# Substitutions in a minibinder against a Reichenbachiella molybdenum cofactor cytidylyltransferase

Target sequence: MSTSPTILILAAGSSSRLGQPKQLLHFKGKTLIENVVKTASSLSNEVFVILGSSHEKIAPMVPHASAKITYFEEWQQGMGSTISFGVQQILNQDRYTKNILILLCDQLHVTEQILTELIFFHEESDHLITACGYDKSYGAPAIFNRKTFLDLLNLHGEQGAKKVIQKHFKSTQIISYPEAQVDIDTPQDLALLK

Starting 90-residue minibinder: MIHIPEPGRAITAAESAEVLAAANGEISSIPVSVDGEEVRAEYVRNIMRYVVPVALDDRGREQPVALARRQDDGRYVVRRRYSPDDRRRR

Predicted starting complex, target first:
């Protein structure tokens, strides 16, 4: 009937406002990158992690059996370029990929349950995109049908996946998950890790 | 009848085997009791170690009944139960 999506974990950024690699921060006994990979690998056999800044320190935290790790040398170009690169890596491995779930490592309260529900609702609908809604916004984690992959590949610079969601808004379902609004970005956010 | 307990609790071993059989397509539909209310799960979705019994609403739309995760011993531990309001508000 259905298969789990390929999961694309975006972890290339430098965490400049935080001043240290957020991927290596500890939450509940593991680094953020370890937590998100464990969650993703429990839900999909095809997990891709795109690293950039500090990749030599981050990559050893990811078991090779759990995910395919790829270094994006041009990570400074921005989130849009990182997404485009990640989607290209997925399609290079399997050009018949049907759905991609884009997942960030800094959304502390995104759980296996939330992602399982997102996958379920996406596969039970005809929507091209299923995204999380939080407060008056929406975004990642989000699932993209292959009909949107060209738009993801065309992202560049600091553009985000939200641009693709906006383009396809009439064929997007938004599911409320306020938990996804919580992320680590500034030093003040470090209090969330306790 | 499959009894869906409070989240965090396991479905019995016998009932878990029936849920798995439904997820594998060996049984077409199963009656489910959630919070004292009976509903017919027309099928069971299988997402890796998770199962989602699915009912149809009065418009024929697919609605989840519960979410459960399979343990190493083959029993399913309930992670969430969906209320009629939850099913309606998707």
């Amino acid at each position: 009937m259905s298969t789990s999506p390929t999961i694309l974990i975006l972890a290339a950024g430098s965490s400049s406002r935080l001043g240290q690699p957020k991927q290596l921060l500890h939450f509940k006994g593991k680094t953020l990158i370890e937590n998100v990979v464990k969650t993703a690998s429990s839900l999909s056999n095809e997990v891709f992690v795109i690293l950039g800044s500090s990749h030599e320190k981050i990559a050893p935290m990811v078991p090779h059996a759990s995910a395919k790790i790829t270094y994006f040398e041009e990570w400074q170009q921005g989130m849009g370029s990182t997404i485009s690169f990640g989607v290209q890596q997925i399609l290079n491995q399997d050009r018949y990929t049907k759905n991609i779930l884009i997942l960030l490592c800094d959304q502390l309260h995104v759980t296996e349950q939330i992602l399982t529900e997102l996958i379920f609702f996406h596969e039970e609908s005809d929507h091209l995109i299923t995204a999380c809604g939080y407060d008056k916004s929406y975004g990642a984690p989000a699932i993209f049908n292959r009909k949107t992959f060209l738009d993801l590949l065309n992202l560049h610079g600091e553009q985000g996946a939200k641009k693709v969601i906006q383009k396809h808004f009439k064929s997007t379902q938004i599911i409320s998950y306020p938990e996804a609004q919580v992320d680590i970005d500034t030093p003040q956010d470090l209090a969330l890790l306790k | 009848m499959i009894h869906i307990p409070e989240p965090g609790r396991a479905i019995t071993a016998a009932e878990s085997a029936e849920v798995l059989a439904a997820a594998n397509g060996e049984i077409s539909s199963i009656p489910v009791s959630v919070d004292g209310e009976e509903v017919r799960a027309e099928y069971v979705r299988n997402i890796m170690r998770y199962v989602v019994p699915v009912a149809l609403d009065d418009r024929g739309r697919e609605q989840p009944v519960a979410l459960a995760r399979r343990q190493d011993d083959g029993r399913y531990v309930v992670r969430r139960r969906y209320s009629p309001d939850d099913r309606r508000r998707r």

The site on the target, molybdenum cofactor cytidylyltransferase from Reichenbachiella, centred on a helix running from E112 to E124, together with the neighbouring S42–N45 segment. It combined hydrophobic residues (L43, I119, F120, F121) with glutamates (E112, E117, E123, E124), and the binder approached it mainly through β-strands.

All structures and binding outcomes were computed predictions, with no experimental measurement. Each mutant was built on and compared with the template, meaning the best design up to that point.

## 1. Y50W

Y50W was evaluated in the starting design, and this mutant was predicted to bind far more weakly. Binder Y50, on strand 3, had rested against target L43, E112 and T116 and hydrogen-bonded to E112. With the larger tryptophan, the binder could not be placed reliably, leaving no contacts to explain the loss. The template was unchanged.

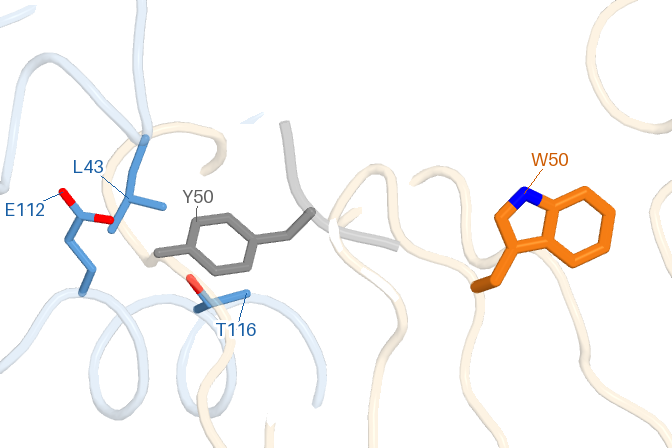
Y50W laid onto the earlier design's pose, with the old side chain in gray, the new one in orange and target L43, E112 and T116 in blue. Each close-up shows one of several predicted models, with close polar atoms joined by dashes; some don't hold up in repeat predictions, and the text doesn't count them.

## 2. Y43R

With Y43R in place, the target was predicted to be engaged better than by the template. The tyrosine on binder strand 2 had made no steady target contact, whereas the arginine just grazed target E124. Elsewhere, binder M48 lost contact with target S42. A positive charge near the acidic end of the helix may have helped, although so light a contact was limited evidence. This mutant became the template.

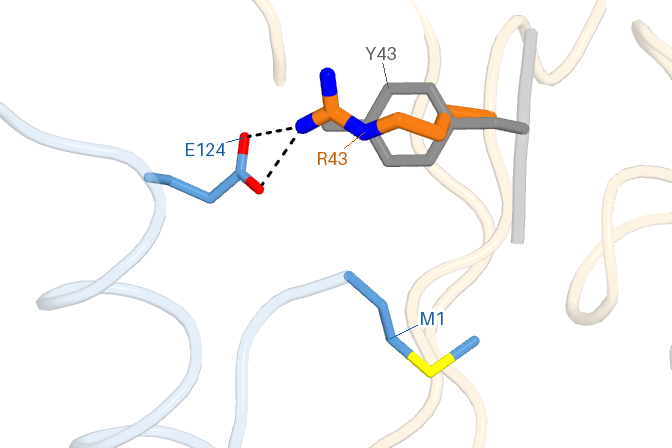
Y43R with target M1 and E124.

## 3. R49I

Here R49I was examined, and it diminished predicted binding. The arginine, in a binder loop, had no consistent partner on the target, and isoleucine only brushed target S42. A salt bridge that binder R45 made with target E124 in the template disappeared, as did the close approach of binder E62 to that like-charged residue. Losing the bridge, or a positive charge near an acidic site, may have outweighed the reduced repulsion. R49 was kept.

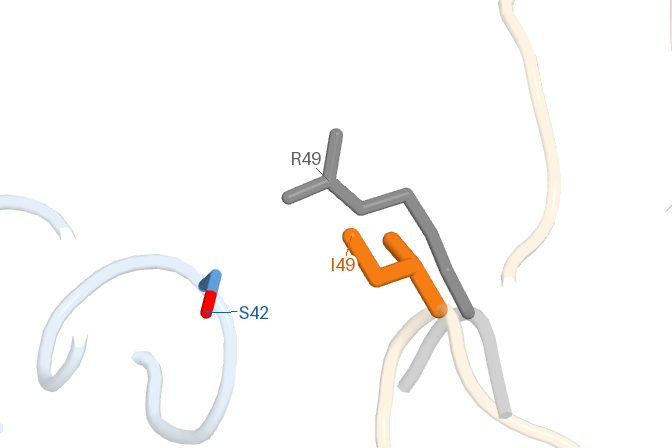
R49I with target S42.

## 4. Y50R

Swapped into the template, Y50R impaired modelled binding. The arginine still lay against target L43 and T116, formed a salt bridge with E112, and hydrogen-bonded to T116 and S42, including the S42 backbone. Binder M48 regained target S42, while binder R45 lost its bridge to target E124. The added polar bonds apparently did not compensate for removing an aromatic ring, perhaps because a charged group is costly to withdraw from water. The substitution was dropped.

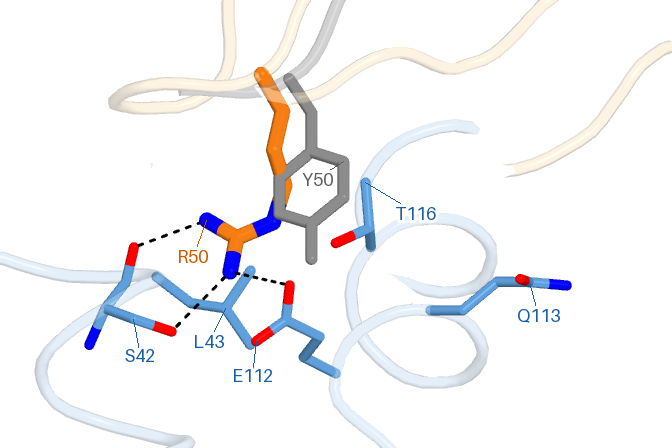
Y50R with target S42, L43, E112, Q113 and T116.

## 5. Y82H

Incorporating Y82H was predicted to reduce affinity sharply. From a binder loop, Y82 had leaned on target E117 and hydrogen-bonded to it. The histidine mutant gave no dependable bound structure. Histidine can also donate a hydrogen bond, but it is shorter and may not have reached the carboxylate as the tyrosine hydroxyl did. Y82 was retained.

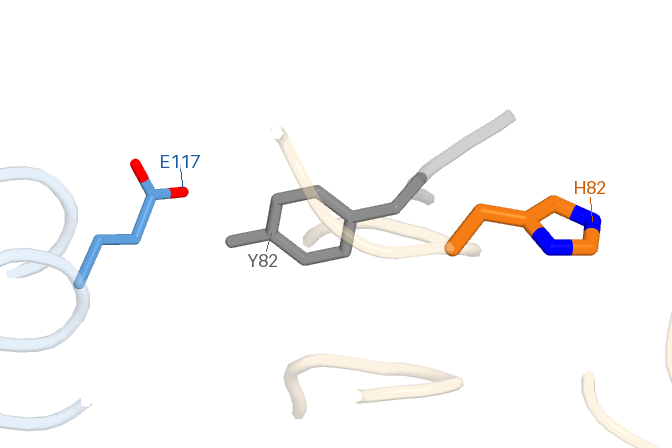
Y82H with target E117.

## 6. I47T

When it came to I47T, predicted binding became much worse. Binder I47, on strand 2, had nestled among target T116, I119 and F120, and with threonine the binding mode was uncertain. Threonine preserves β-branching but is smaller and carries a hydroxyl, suggesting that this largely hydrophobic patch needed a fully nonpolar partner. The template kept I47.

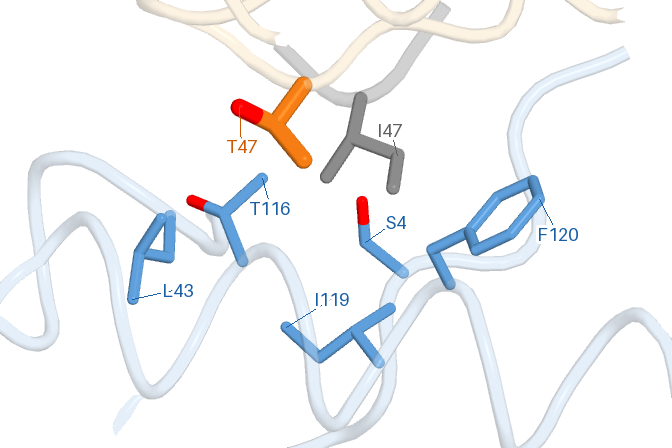
I47T with target S4, L43, T116, I119 and F120.

## 7. L67V

The L67V mutant was evaluated and computed to bind far more weakly than the template. Leucine on binder strand 5 had contacted target Q113 and T116, whereas valine yielded no convincing complex. Because both side chains are aliphatic, the likely difference lay in reach or shape, with valine too short to meet the helix. The substitution was not carried forward.

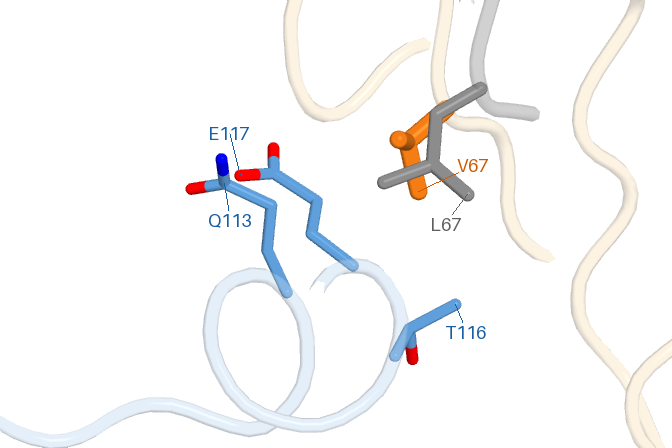
L67V with target Q113, T116 and E117.

## 8. R69Y

With R69Y in place, modelled engagement of the target was far poorer than with the template. Binder R69, also on strand 5, had formed a salt bridge with target E112. The mutant's position on the target could not be established. A neutral tyrosine cannot supply that charge pairing, which plausibly accounted for the loss. R69 stayed.

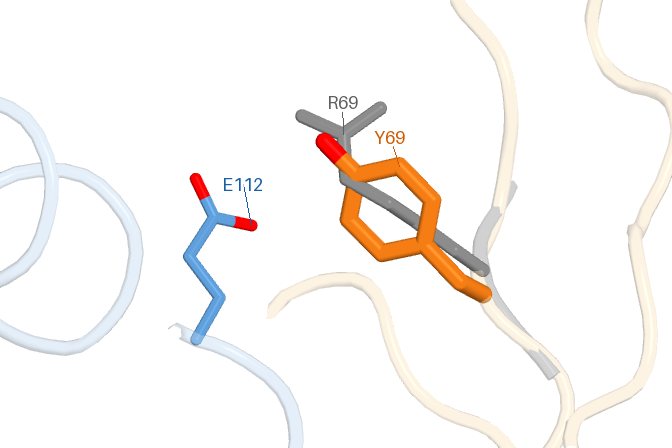
R69Y laid onto the earlier design's pose, with target E112.

## 9. M48F

M48F was examined next, and computed binding was diminished. The binder's loop methionine had touched target L43 and S44, and phenylalanine extended this coverage to S42 and N45. However, binder P64 lost contact with target F121. The rigid ring may have improved local coverage at the expense of the binder's seating on the helix. The template retained M48.

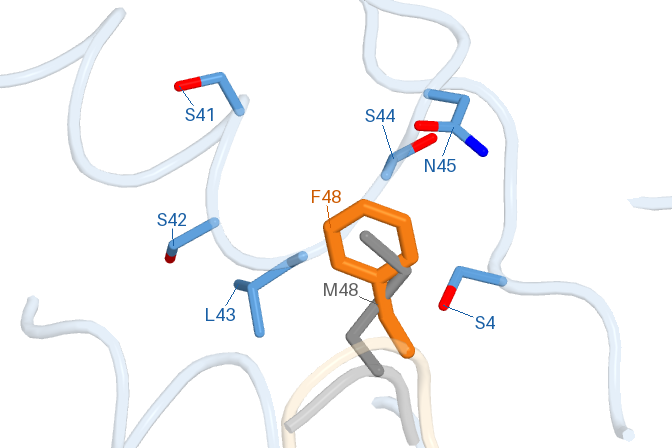
M48F with target S4 and the S41–N45 segment.

## 10. Y50W

Swapped into the template that now carried R43, Y50W greatly boosted predicted binding. Tryptophan gave up the tyrosine's contact with target L43, but lay along E112, Q113 and T116 and hydrogen-bonded to both E112 and T116. Binder M48 regained target S42 and binder L67 reached target E117, while the bridge from binder R45 to target E124 was lost.

The broad indole, with its NH donor, appeared to suit this partly polar face of the helix. The same substitution had fared very poorly in mutant 1, which differed only at position 43. Its effect therefore depended on the background, although the contacts did not reveal why. This mutant became the template.

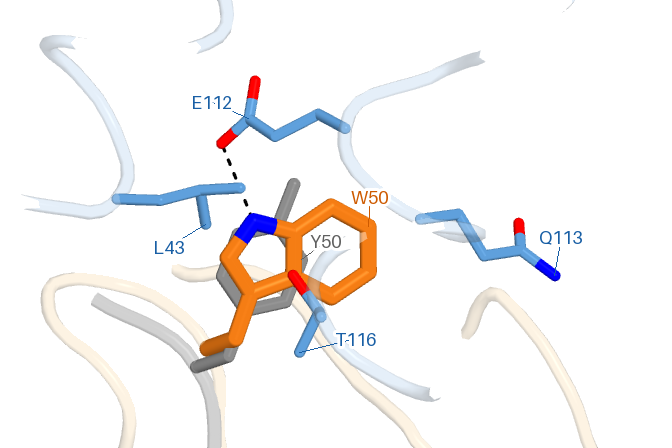
Y50W with target L43, E112, Q113 and T116.

## 11. R80Y

Incorporating R80Y was expected to reduce affinity substantially. Arginine on binder strand 6 had formed a salt bridge with target E117, whereas tyrosine settled against Q113 and the binder shifted. Binder Y82 gained packing against target E117, but binder M48 left target S42, and binder W50 lost its hydrogen bond to target E112 and its contact with Q113. The bridge probably helped to hold the wider interface in register. R80 was kept.

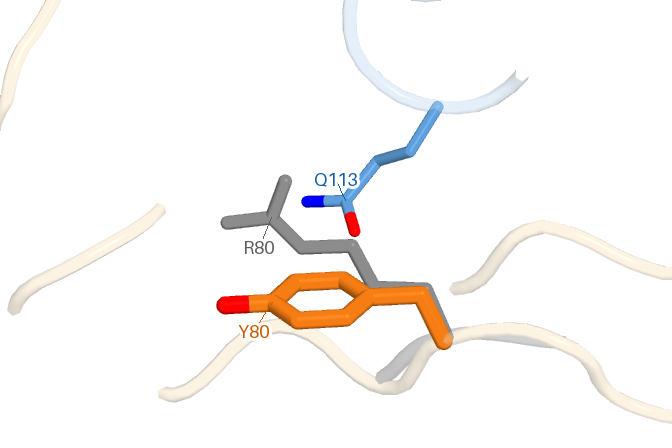
R80Y with target Q113, the old binder being laid onto the new pose.

## 12. R79M

As for R79M, predicted binding stayed about where it was. At this position on binder strand 6, arginine and methionine alike only skimmed target Q113. Unlike its neighbour R80, R79 had no salt bridge with the target to lose, which may explain why its charge was dispensable. The template was left as it stood.

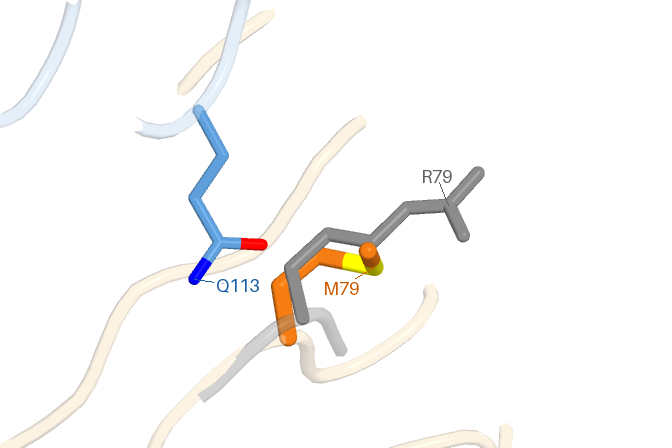
R79M with target Q113.

## 13. I47Y

On evaluation, the I47Y mutant was predicted to bind more weakly than the template. Tyrosine preserved the isoleucine's contacts with target T116, I119 and F120, and also touched and hydrogen-bonded to E123. Binder W50 gained target L43, and binder L67 gained target T116. These additions did not explain the decline; one possibility was that a bulky, partly polar ring fitted the patch less comfortably. I47 was retained.

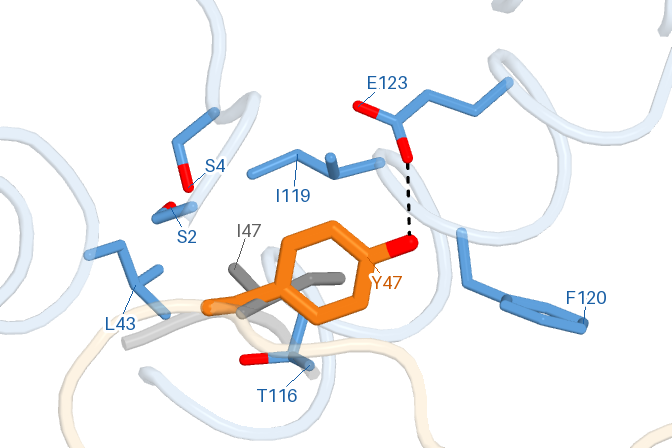
I47Y with target residues including L43, T116, I119, F120 and E123.

## 14. R45V

With R45V in place, predicted engagement of the target was better than with the template. On binder strand 2, valine maintained the arginine's contact with target F120, and nearby binder R43 gained a salt bridge with target E124. A compact β-branched residue suits a strand, and it may have covered F120 while freeing R43 from a crowding, like-charged neighbour. This mutant became the template.

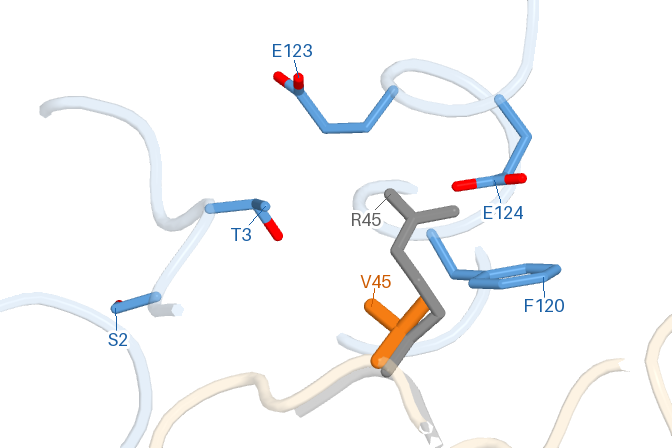
R45V with target S2, T3, F120, E123 and E124.

## 15. V45M

Here V45M was examined, and modelled binding was greatly diminished. Methionine still met target F120 and also reached E123. Binder N46 gained a backbone hydrogen bond to target T3, and binder M48 and R90 picked up target N45 and F121, respectively. However, binder I47 lost target T116 and F120, and binder P64 lost target F121. The longer side chain seemed to trade central packing for peripheral contacts. V45 was kept.

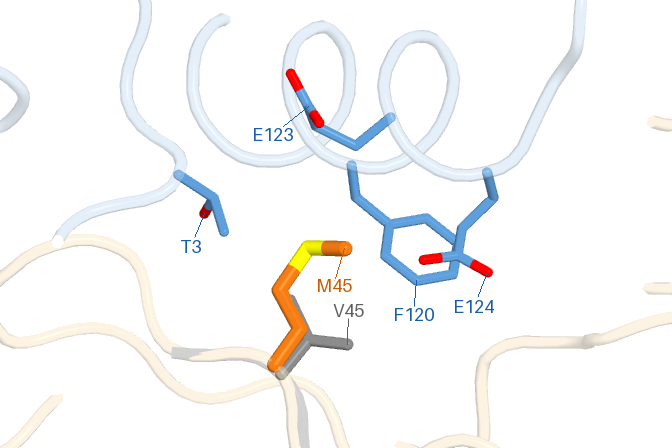
V45M with target T3, F120, E123 and E124.

## 16. I47H

Introduced into the template, I47H severely impaired predicted binding. Histidine kept target I119 but lost T116 and F120, instead meeting S4 and L43 and hydrogen-bonding to the L43 backbone. That bond apparently could not replace the nonpolar packing against the helix. Together with the threonine and tyrosine mutants, this pointed to a preference for the shape and hydrophobicity of isoleucine, which stayed in the template.

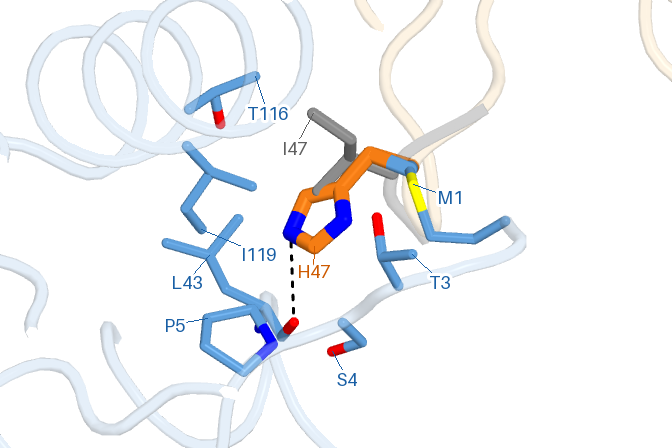
I47H with target residues including S4, L43, T116 and I119.

## 17. P64I

Incorporating P64I caused a large drop in computed affinity. Proline on binder strand 4 had contacted both target F120 and F121, whereas isoleucine met only F120. Binder I47 lost target T116, binder M48 moved from target S42 to N45, and binder W50 lost its hydrogen bond to target E112. New contacts from binder W50 and R79 to target L43 and Q113, respectively, did not compensate. Proline's compact ring may have fitted the aromatic pair while constraining the backbone, and it was retained.

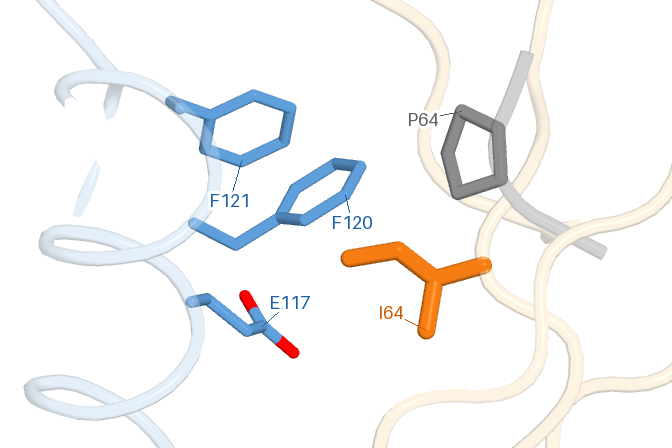
P64I with target E117, F120 and F121.

## 18. V52Y

In the case of V52Y, predicted binding became far worse. Valine on binder strand 3 had sat against target F120. Tyrosine kept that contact, pressed against target T116, and hydrogen-bonded to T116 and to the backbone of T116 and E117. Binder L67 gained contact with target T116 while binder I47 lost it. The large ring may have crowded I47 and buried a hydroxyl at a cost that its bonds did not repay. The substitution was dropped.

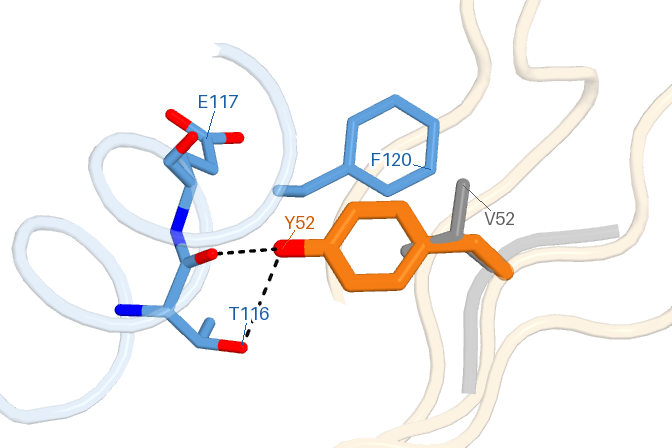
V52Y with target T116, E117 and F120.

## The best design and what the target favored

Mutant 14 was the best design overall. It carried Y43R, R45V and Y50W and was predicted to bind far better than the starting design, with a confidently modelled interface.

Its sequence: MIHIPEPGRAITAAESAEVLAAANGEISSIPVSVDGEEVRAERVVNIMRWVVPVALDDRGREQPVALARRQDDGRYVVRRRYSPDDRRRR

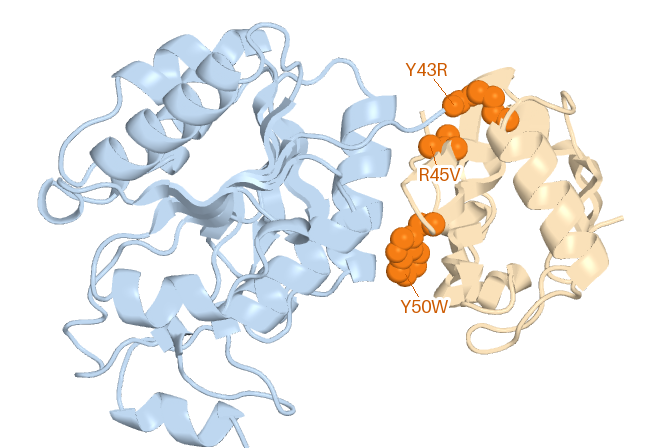
The whole final complex, with the target in pale blue, the binder in pale orange and the side chains that differ from the start as orange spheres.

The predictions favored compact, nonpolar side chains over the hydrophobic part of the target helix. Binder V45, I47, V52, V54 and P64 surrounded target F120, with I47 extending to target T116 and I119, and P64 to target F121. Leucine was preferred to valine at binder position 67, and flexible methionine to phenylalanine at position 48, beside target S42–S44. Position 50 was best served by an aromatic hydrogen-bond donor facing target E112 and T116, although tryptophan surpassed tyrosine only once binder R43 was present.

Around this centre, the predictions favored partners for the target's glutamates: binder R69 for E112, binder R80 and Y82 for E117, and binder R43 for E124. They argued against replacing R69, R80 or Y82, introducing polarity at binder position 47, or enlarging the small binder residues around target F120. Added contacts were a poor guide to predicted affinity, particularly when they came at the expense of existing packing on the helix.